# Substitutions in a minibinder against a bacterial DUF1805 protein

The target is a bacterial DUF1805 domain-containing protein.

Target sequence: MLKVEVEKGPNGRIILMDSITKVTADDAGTIVVSASHGGASSGEFACEVPLKIVFFNDAGVGKDDAGIAALSMLQERGVAAGATSHTSGRIGEAQDMWDHGEISHLNDAAKALGLTVGGSLRDQLQKLVETGL

Starting binder sequence: QVAIDITKESLTPRETFQAIHALIDEYIKIGGDREKLKEVIREFPLIHVQQMEGMVGLFKGDENDSIINDVKELIEEVRKEKQ

Folding the sequences together gives this model.
């Protein structure tokens, strides 16, 4: 299972994970691009470590926004979170999410950082890490 | 894609939760193919399947209810096959 740092800059580090279950205390303060679904169980893993930003696959969202429930959970903790569309990046494949993922959802904390729905995840996160949005 | 040592006699609680979470991701990835997911679950020894079945109820507020409910059912079906 992939876990790799792909960016390091003045405003943070970006870690790709095929699964959010690979998060550890050493990831604290990082930006995590996780290819897991964004459901509540993924939110529980992400909430164990104080992450700077975390992204998930929106898994087609589903009934009652189940595929992005992690975003609200992280918002309650003041953590910026978002999701990429399940049609732009394959679930379980963080490299594909990084290479092709398009932001489909953001919580309020992520919007406050200047992230926007409808663009390349990589482009926005690279800009944030290097210079800010 | 479940990165669990199936030769262990018993999983830790964290390993068990990780296994269930990985089954959910895999089920979504394979488009909800019940028989394909059962083949993945069958690779686990009975003791691990029992541990997963015992913990899967902690996935409350299931965000993709049909997906999580299917995974719960498939774990139970495989446990019954192995007993």
């Amino acid at each position: 299972m992939l876990k790799v740092e792909v960016e390091k800059g003045p405003n943070g580090r970006i870690i790709l994970m095929d699964s959010i279950t690979k998060v550890t205390a050493d990831d604290a303060g990082t930006i995590v691009v996780s290819a897991s679904h964004g459901g509540a169980s993924s939110g529980e893993f992400a909430c164990e470590v104080p992450l700077k930003i975390v992204f998930f696959n929106d898994a087609g969202v589903g009934k009652d926004d189940a595929g992005i429930a992690a975003l609200s959970m992280l918002q309650e903790r003041g953590v910026a979170a978002g999701a990429t569309s399940h049609t732009s990046g394959r679930i379980g494949e963080a490299q594909d999410m990084w290479d092709h993922g398009e932001i489909s959802h953001l919580n309020d904390a992520a919007k406050a950082l200047g992230l926007t729905v409808g663009g390349s995840l990589r482009d926005q996160l690279q800009k944030l890490v290097e210079t800010g949005l | 894609q479940v990165a669990i040592d199936i030769t262990k006699e018993s999983l830790t609680p964290r390993e068990t939760f990780q296994a269930i979470h990985a089954l959910i991701d895999e089920y979504i990835k394979i488009g909800g193919d019940r028989e394909k997911l059962k083949e993945v679950i069958r690779e686990f020894p009975l003791i691990h399947v029992q541990q997963m079945e015992g913990m899967v109820g902690l996935f409350k507020g299931d965000e993709n209810d049909s997906i999580i409910n299917d995974v719960k059912e498939l774990i139970e079906e495989v446990r019954k096959e192995k007993q």

Every structure here, and every gain, loss or tie in binding, is computed rather than measured.

## 1. p.Asp25Glu

Asp25, in the binder's first helix, sits against target Ser36 and hydrogen-bonds to it and to the backbone of target His37. Here is the prediction for p.Asp25Glu: binding is down from the starting design.

The variant has no reliably modelled pose. Since the charge is unchanged, the extra methylene probably pushes the carboxylate past its partners.

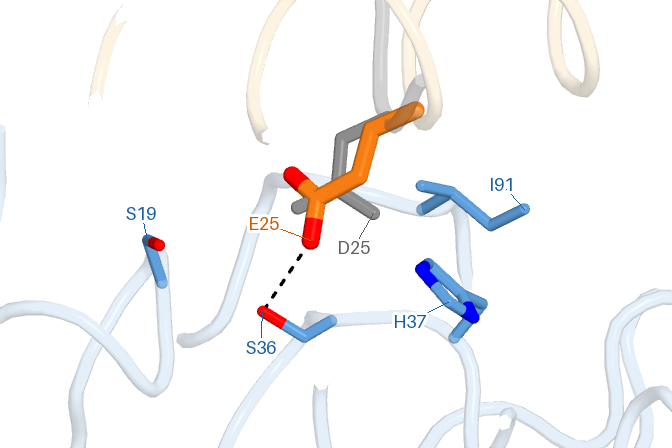
The p.Asp25Glu site, with the old side chain in gray, the new one in orange, and target Ser36, His37 and Ile91 in blue. These views use one predicted model apiece and draw its polar contacts as dashes; the text follows the consensus of the predictions, so the two can differ.

## 2. p.Glu63Tyr

Glu63 lies in a binder loop and makes no lasting contact with the target. For the p.Glu63Tyr variant, predicted affinity declines.

Its placement on the target is uncertain, so contacts cannot explain the loss. A large aromatic ring may be hard to fit here.

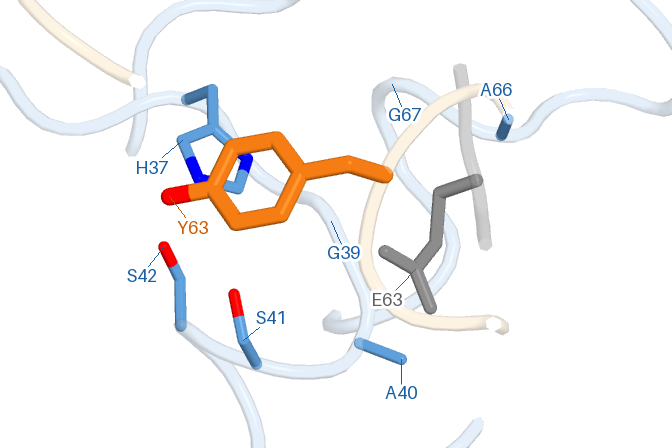
The p.Glu63Tyr variant overlaid on the earlier pose, near target His37, Ala66 and Gly67.

## 3. p.Glu63Val

The same unengaged loop glutamate now becomes valine. In terms of predicted binding, p.Glu63Val is a large improvement, and it becomes the running best.

Val63 rests against target His37 and forms a backbone-to-backbone hydrogen bond with target Gly67. Binder Asp62 gains hydrogen bonds to the backbone of target Ala40 and Ser41, and binder Lys29 settles against target Glu93, though binder Ile24 loses contact with His37. A compact, branched hydrophobic residue seems to seat the whole loop.

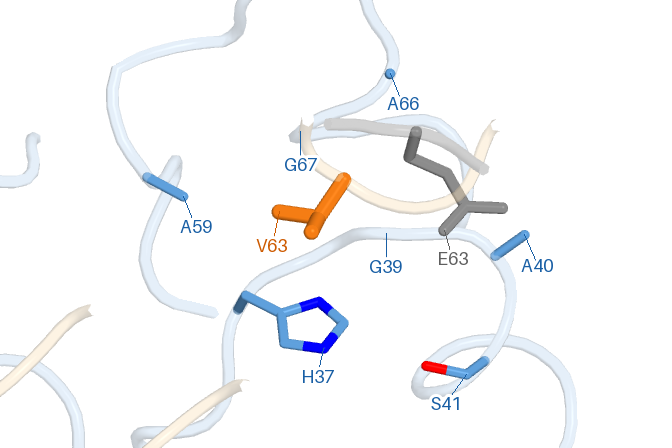
The p.Glu63Val site with target His37, Ala40, Ser41 and Gly67.

## 4. p.Arg14Glu

In the running best, Arg14 of the first helix lies against target Phe45 and forms a salt bridge with target Glu48. The computed call for p.Arg14Glu is that binding is sharply down.

No dependable pose emerges. The likely cause is that reversing the charge turns attraction to Glu48 into repulsion.

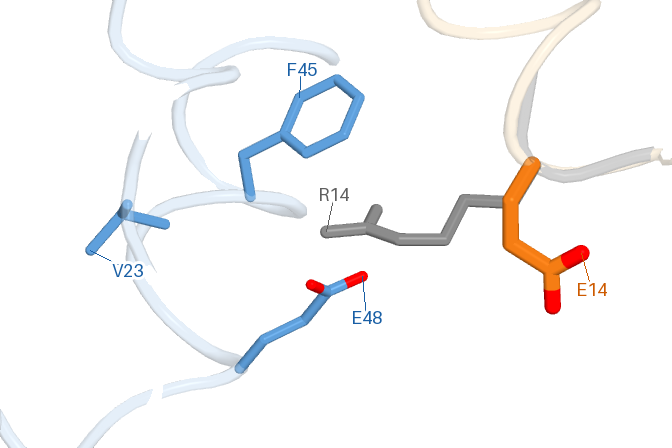
The p.Arg14Glu variant overlaid on the earlier pose, near target Phe45 and Glu48.

## 5. p.Arg14Tyr

Tyrosine now replaces the same binder arginine, the partner of target Phe45 and Glu48. For this variant, modelled affinity declines steeply.

The binding geometry is again uncertain. A ring could in principle lie against Phe45, but it cannot form a salt bridge, which suggests that the positive charge matters.

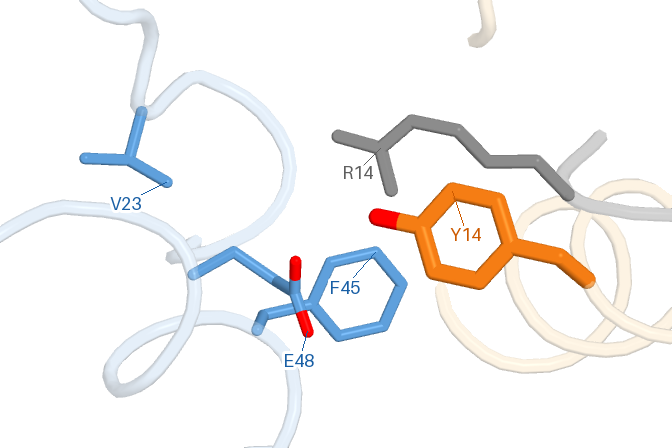
The p.Arg14Tyr site with target Val23, Phe45 and Glu48.

## 6. p.Lys29Asp

Lys29, in the binder's first helix, leans on target Ile91 and Glu93 and pairs with the latter's charge. For predicted binding, p.Lys29Asp is a long step backward from the running best.

Asp29 still touches Ile91 and finds a salt bridge with target Arg90, but it puts a negative charge close to Glu93. That repulsion, together with the loss of the original pairing, probably outweighs the new bridge.

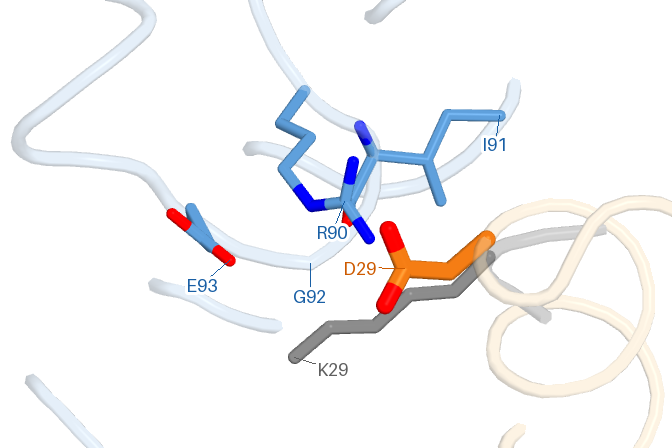
The p.Lys29Asp site with target Arg90, Ile91 and Glu93.

## 7. p.Val63Asn

Val63 holds the binder loop against target His37 and the backbone of target Gly67. Here is the prediction for p.Val63Asn: binding is far lower.

Asn63 only grazes target His37, Ala59, Ala66 and Gly67. New contacts, from binder Ile24 to target His37 and binder Asp25 to target Ile91, do not compensate. Asparagine is close to valine in size, so the site appears to need valine's shape or nonpolar surface too.

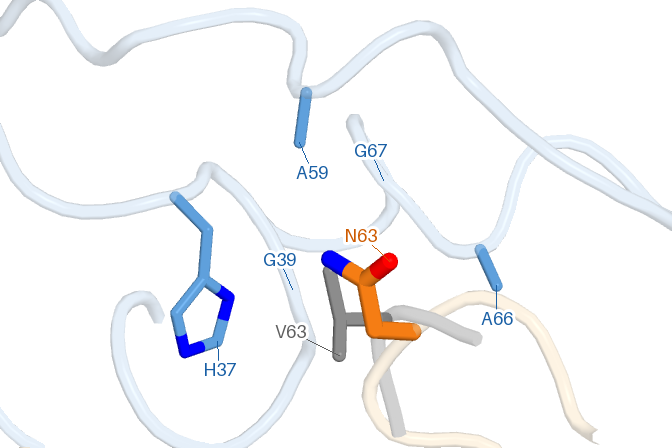
The p.Val63Asn site with target His37, Ala59, Ala66 and Gly67.

## 8. p.Gln1Leu

Gln1, at the binder's N-terminus, just brushes target Met1. For the p.Gln1Leu variant, predicted affinity holds about steady, and the substitution is not kept.

Leu1 makes no persistent contact. This end of the chain probably contributes little with either side chain.

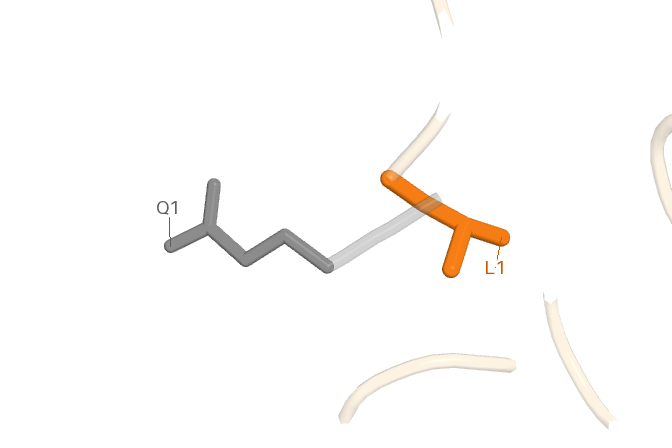
The p.Gln1Leu site, with no target residue near enough to draw.

## 9. p.Lys29Leu

Leucine replaces binder Lys29, which touches target Ile91 and forms the salt bridge with target Glu93. In terms of modelled binding, this is a step backward from the running best.

Leu29 keeps the Ile91 contact, and binder Asp25 now reaches Ile91 too, but the salt bridge is gone. The loss is milder than with aspartate, plausibly because leucine gives up the attraction without adding repulsion.

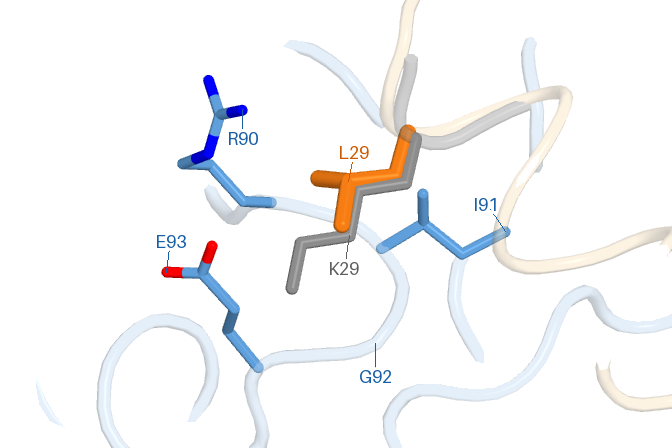
The p.Lys29Leu site with target Arg90, Ile91 and Glu93.

## 10. p.Gly61Met

Gly61, in the binder loop, has only a glancing contact with target Ala66. The computed call for p.Gly61Met is that binding is sharply down.

The variant cannot be placed with confidence, and so faint a contact does not explain the loss. Glycine may allow a backbone turn that positions binder Asp62 and Val63.

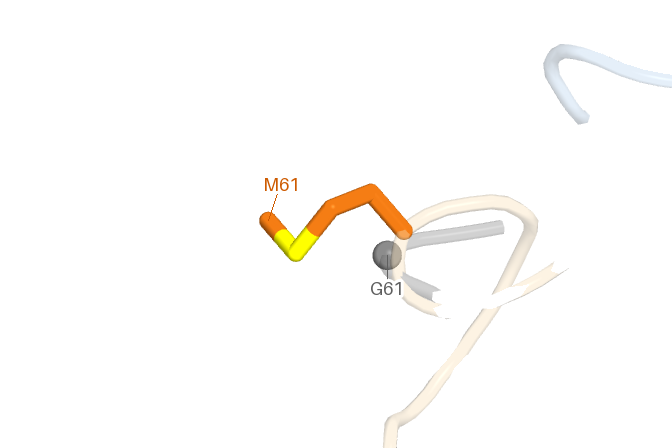
The p.Gly61Met site, with no target residue close enough to show.

## 11. p.Asp62Thr

Asp62, in the same loop, hydrogen-bonds to the backbone of target Ala40 and Ser41, and also touches and bonds to the Ser41 side chain. For the p.Asp62Thr variant, expected affinity declines greatly.

No trustworthy pose results. Threonine's single hydroxyl probably cannot reproduce the network made by a carboxylate.

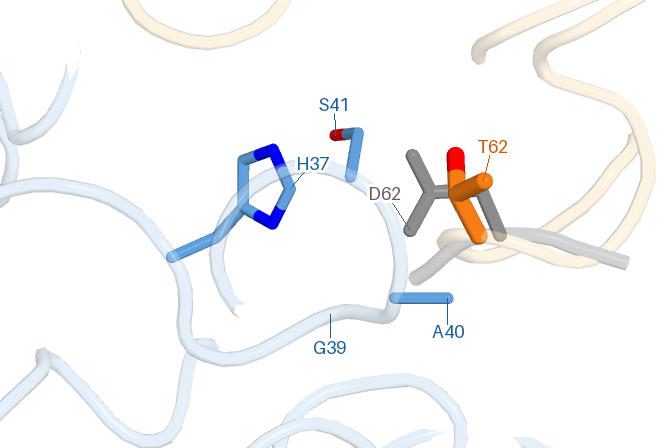
The p.Asp62Thr site with target Gly39, Ala40 and Ser41.

## 12. p.Ala22Gln

Ala22 sits in the binder's first helix without any stable target contact. For predicted binding, p.Ala22Gln is a large improvement over the running best, and it is carried forward with Val63.

Gln22 lies against target Met1 and hydrogen-bonds to target Thr21. The longer polar side chain apparently spans a gap that alanine cannot, widening the interface.

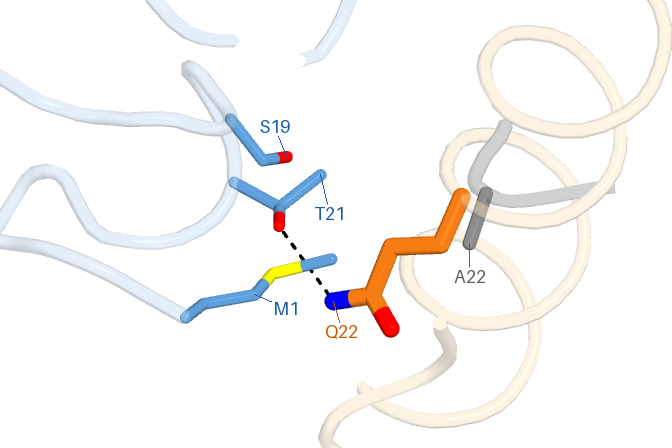
The p.Ala22Gln site with target Met1, Ser19 and Thr21.

## 13. p.Asp25Ala

Binder Asp25, which hydrogen-bonds to target Ser36 and the His37 backbone, becomes alanine. Here is the prediction: binding is far below the running best.

Ala25 loses those bonds and merely skims target Ile91. Taken with the glutamate variant, this suggests that the site needs a hydrogen-bond acceptor at aspartate's reach.

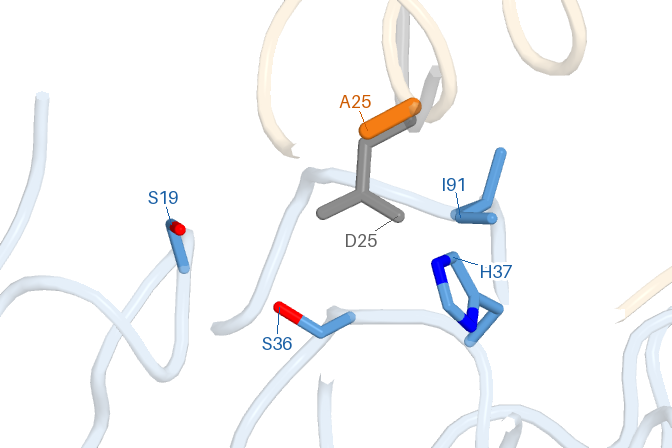
The p.Asp25Ala site with target Ser36, His37 and Ile91.

## 14. p.Ile28Glu

Ile28, in the binder's first helix, nestles against target His37 and Ile91. For the p.Ile28Glu variant, computed affinity drops steeply.

The bound arrangement is uncertain. Glutamate likely sacrifices hydrophobic packing and puts a charge where water has limited access.

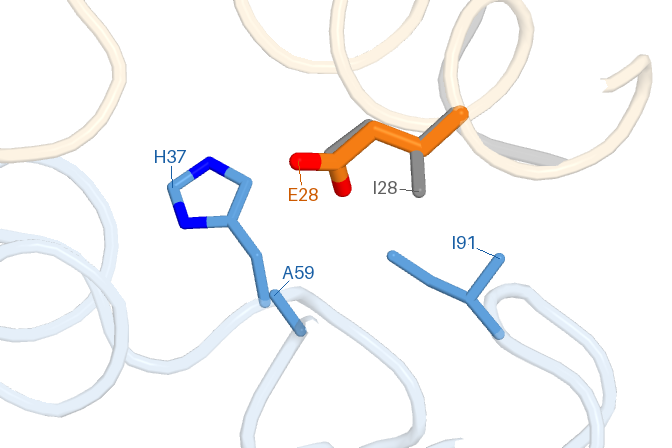
The p.Ile28Glu variant overlaid on the earlier pose, near target His37, Ala59 and Ile91.

## 15. p.His21Tyr

His21, in the same helix, fits among target Thr21, Ser41 and Phe45 and hydrogen-bonds to target Ser42. In terms of predicted binding, p.His21Tyr is a major step backward.

No convincing pose is found. Tyrosine is probably too long for this enclosed spot, with its hydroxyl overshooting Ser42.

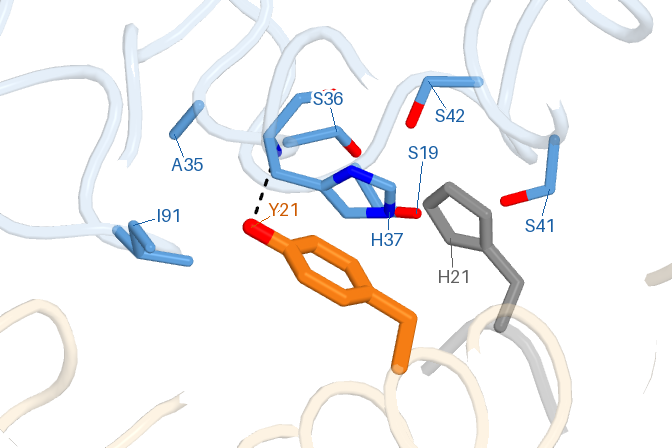
The p.His21Tyr site with target His37, Ser41 and Ser42.

## 16. p.Asp62Thr

This loop substitution returns with Gln22 in place, where binder Asp62 still bonds to target Ala40 and Ser41. The computed call is that binding is again sharply down.

This time there is a pose to inspect. Thr62 touches both residues and makes a backbone-to-backbone hydrogen bond with Ala40, but the bonds to Ser41 vanish. That supports the idea that the carboxylate anchors the loop.

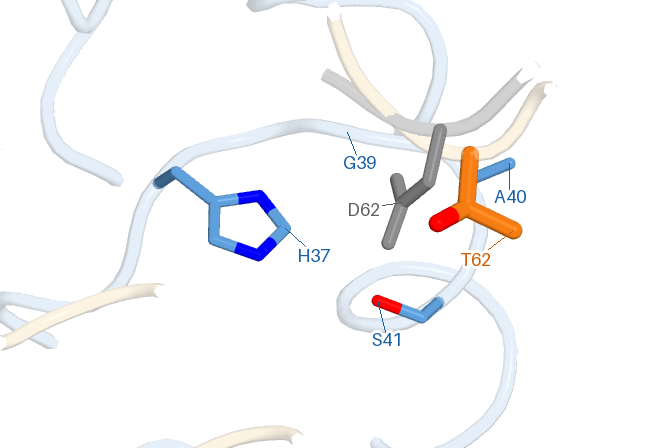
The p.Asp62Thr site with target His37, Gly39, Ala40 and Ser41.

## 17. p.Phe17Lys

Phe17, in the binder's first helix, presses against target Ser41 and Phe45. For the p.Phe17Lys variant, predicted affinity improves, making it the running best.

Lys17 hardly reaches Phe45, so the contacts do not explain the gain. Longer-range attraction to nearby target Glu44 is possible, though no salt bridge is seen.

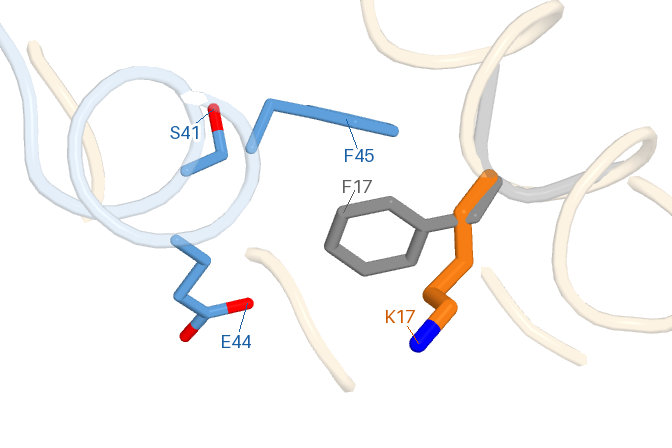
The p.Phe17Lys site with target Ser41, Glu44 and Phe45.

## 18. p.His21Asn

Binder His21 now touches target Thr21, His37, Ser41 and Phe45 while bonding to target Ser42. In terms of modelled binding, p.His21Asn is neither a clear gain nor a clear loss, and histidine stays.

Asn21 rests against Thr21 and Phe45 and hydrogen-bonds to His37, Ser41 and Ser42. Binder Lys17 and Ile24 gain packing against target Phe45 and His37, respectively. Meanwhile, binder Gln18 loses its bond to the target Thr21 backbone, and binder Ile28 leaves His37. These changes appear to cancel.

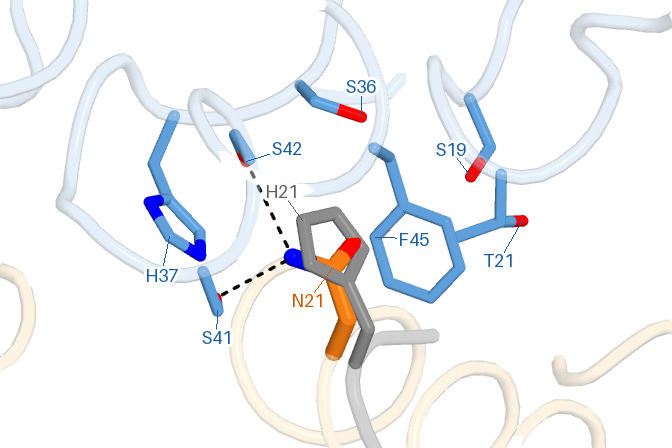
The p.His21Asn site with target Thr21, His37, Ser41, Ser42 and Phe45.

## The best design and what the predictions favor

The best design is p.Phe17Lys/p.Ala22Gln/p.Glu63Val. It is predicted to bind far better than the start, with a confidently modelled interface.

Final binder sequence: QVAIDITKESLTPRETKQAIHQLIDEYIKIGGDREKLKEVIREFPLIHVQQMEGMVGLFKGDVNDSIINDVKELIEEVRKEKQ

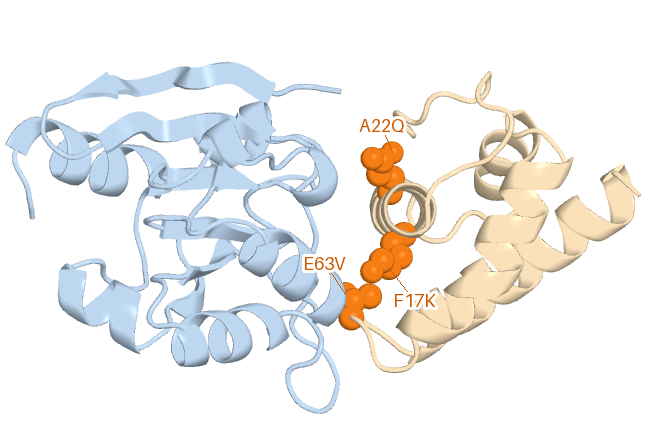
The final complex, with the target in pale blue, the binder in pale orange, and the side chains that differ from the start as orange spheres.

On the binder's first helix, the predictions favor closely fitted polar residues: Asp25 for target Ser36 and His37, histidine or asparagine at 21 for target Ser42, and Gln22 for target Thr21. Binder Gln18 also bonds to Thr21 but is never varied. Around these, they favor hydrophobic Ile28 against target His37 and Ile91, and positive Arg14 and Lys29 opposite target Glu48 and Glu93. Lysine outranks phenylalanine at 17, for unclear reasons.

In the binder loop, they favor Gly61, probably for its backbone freedom, Asp62 for target Ala40 and Ser41, and compact, nonpolar Val63 against target His37.

They argue against acidic residues at binder positions 14, 28 and 29, losing the positive charge at 14 or 29, adding bulk at 21, 61 or 63, putting a polar residue at 63, and replacing Asp25 or Asp62.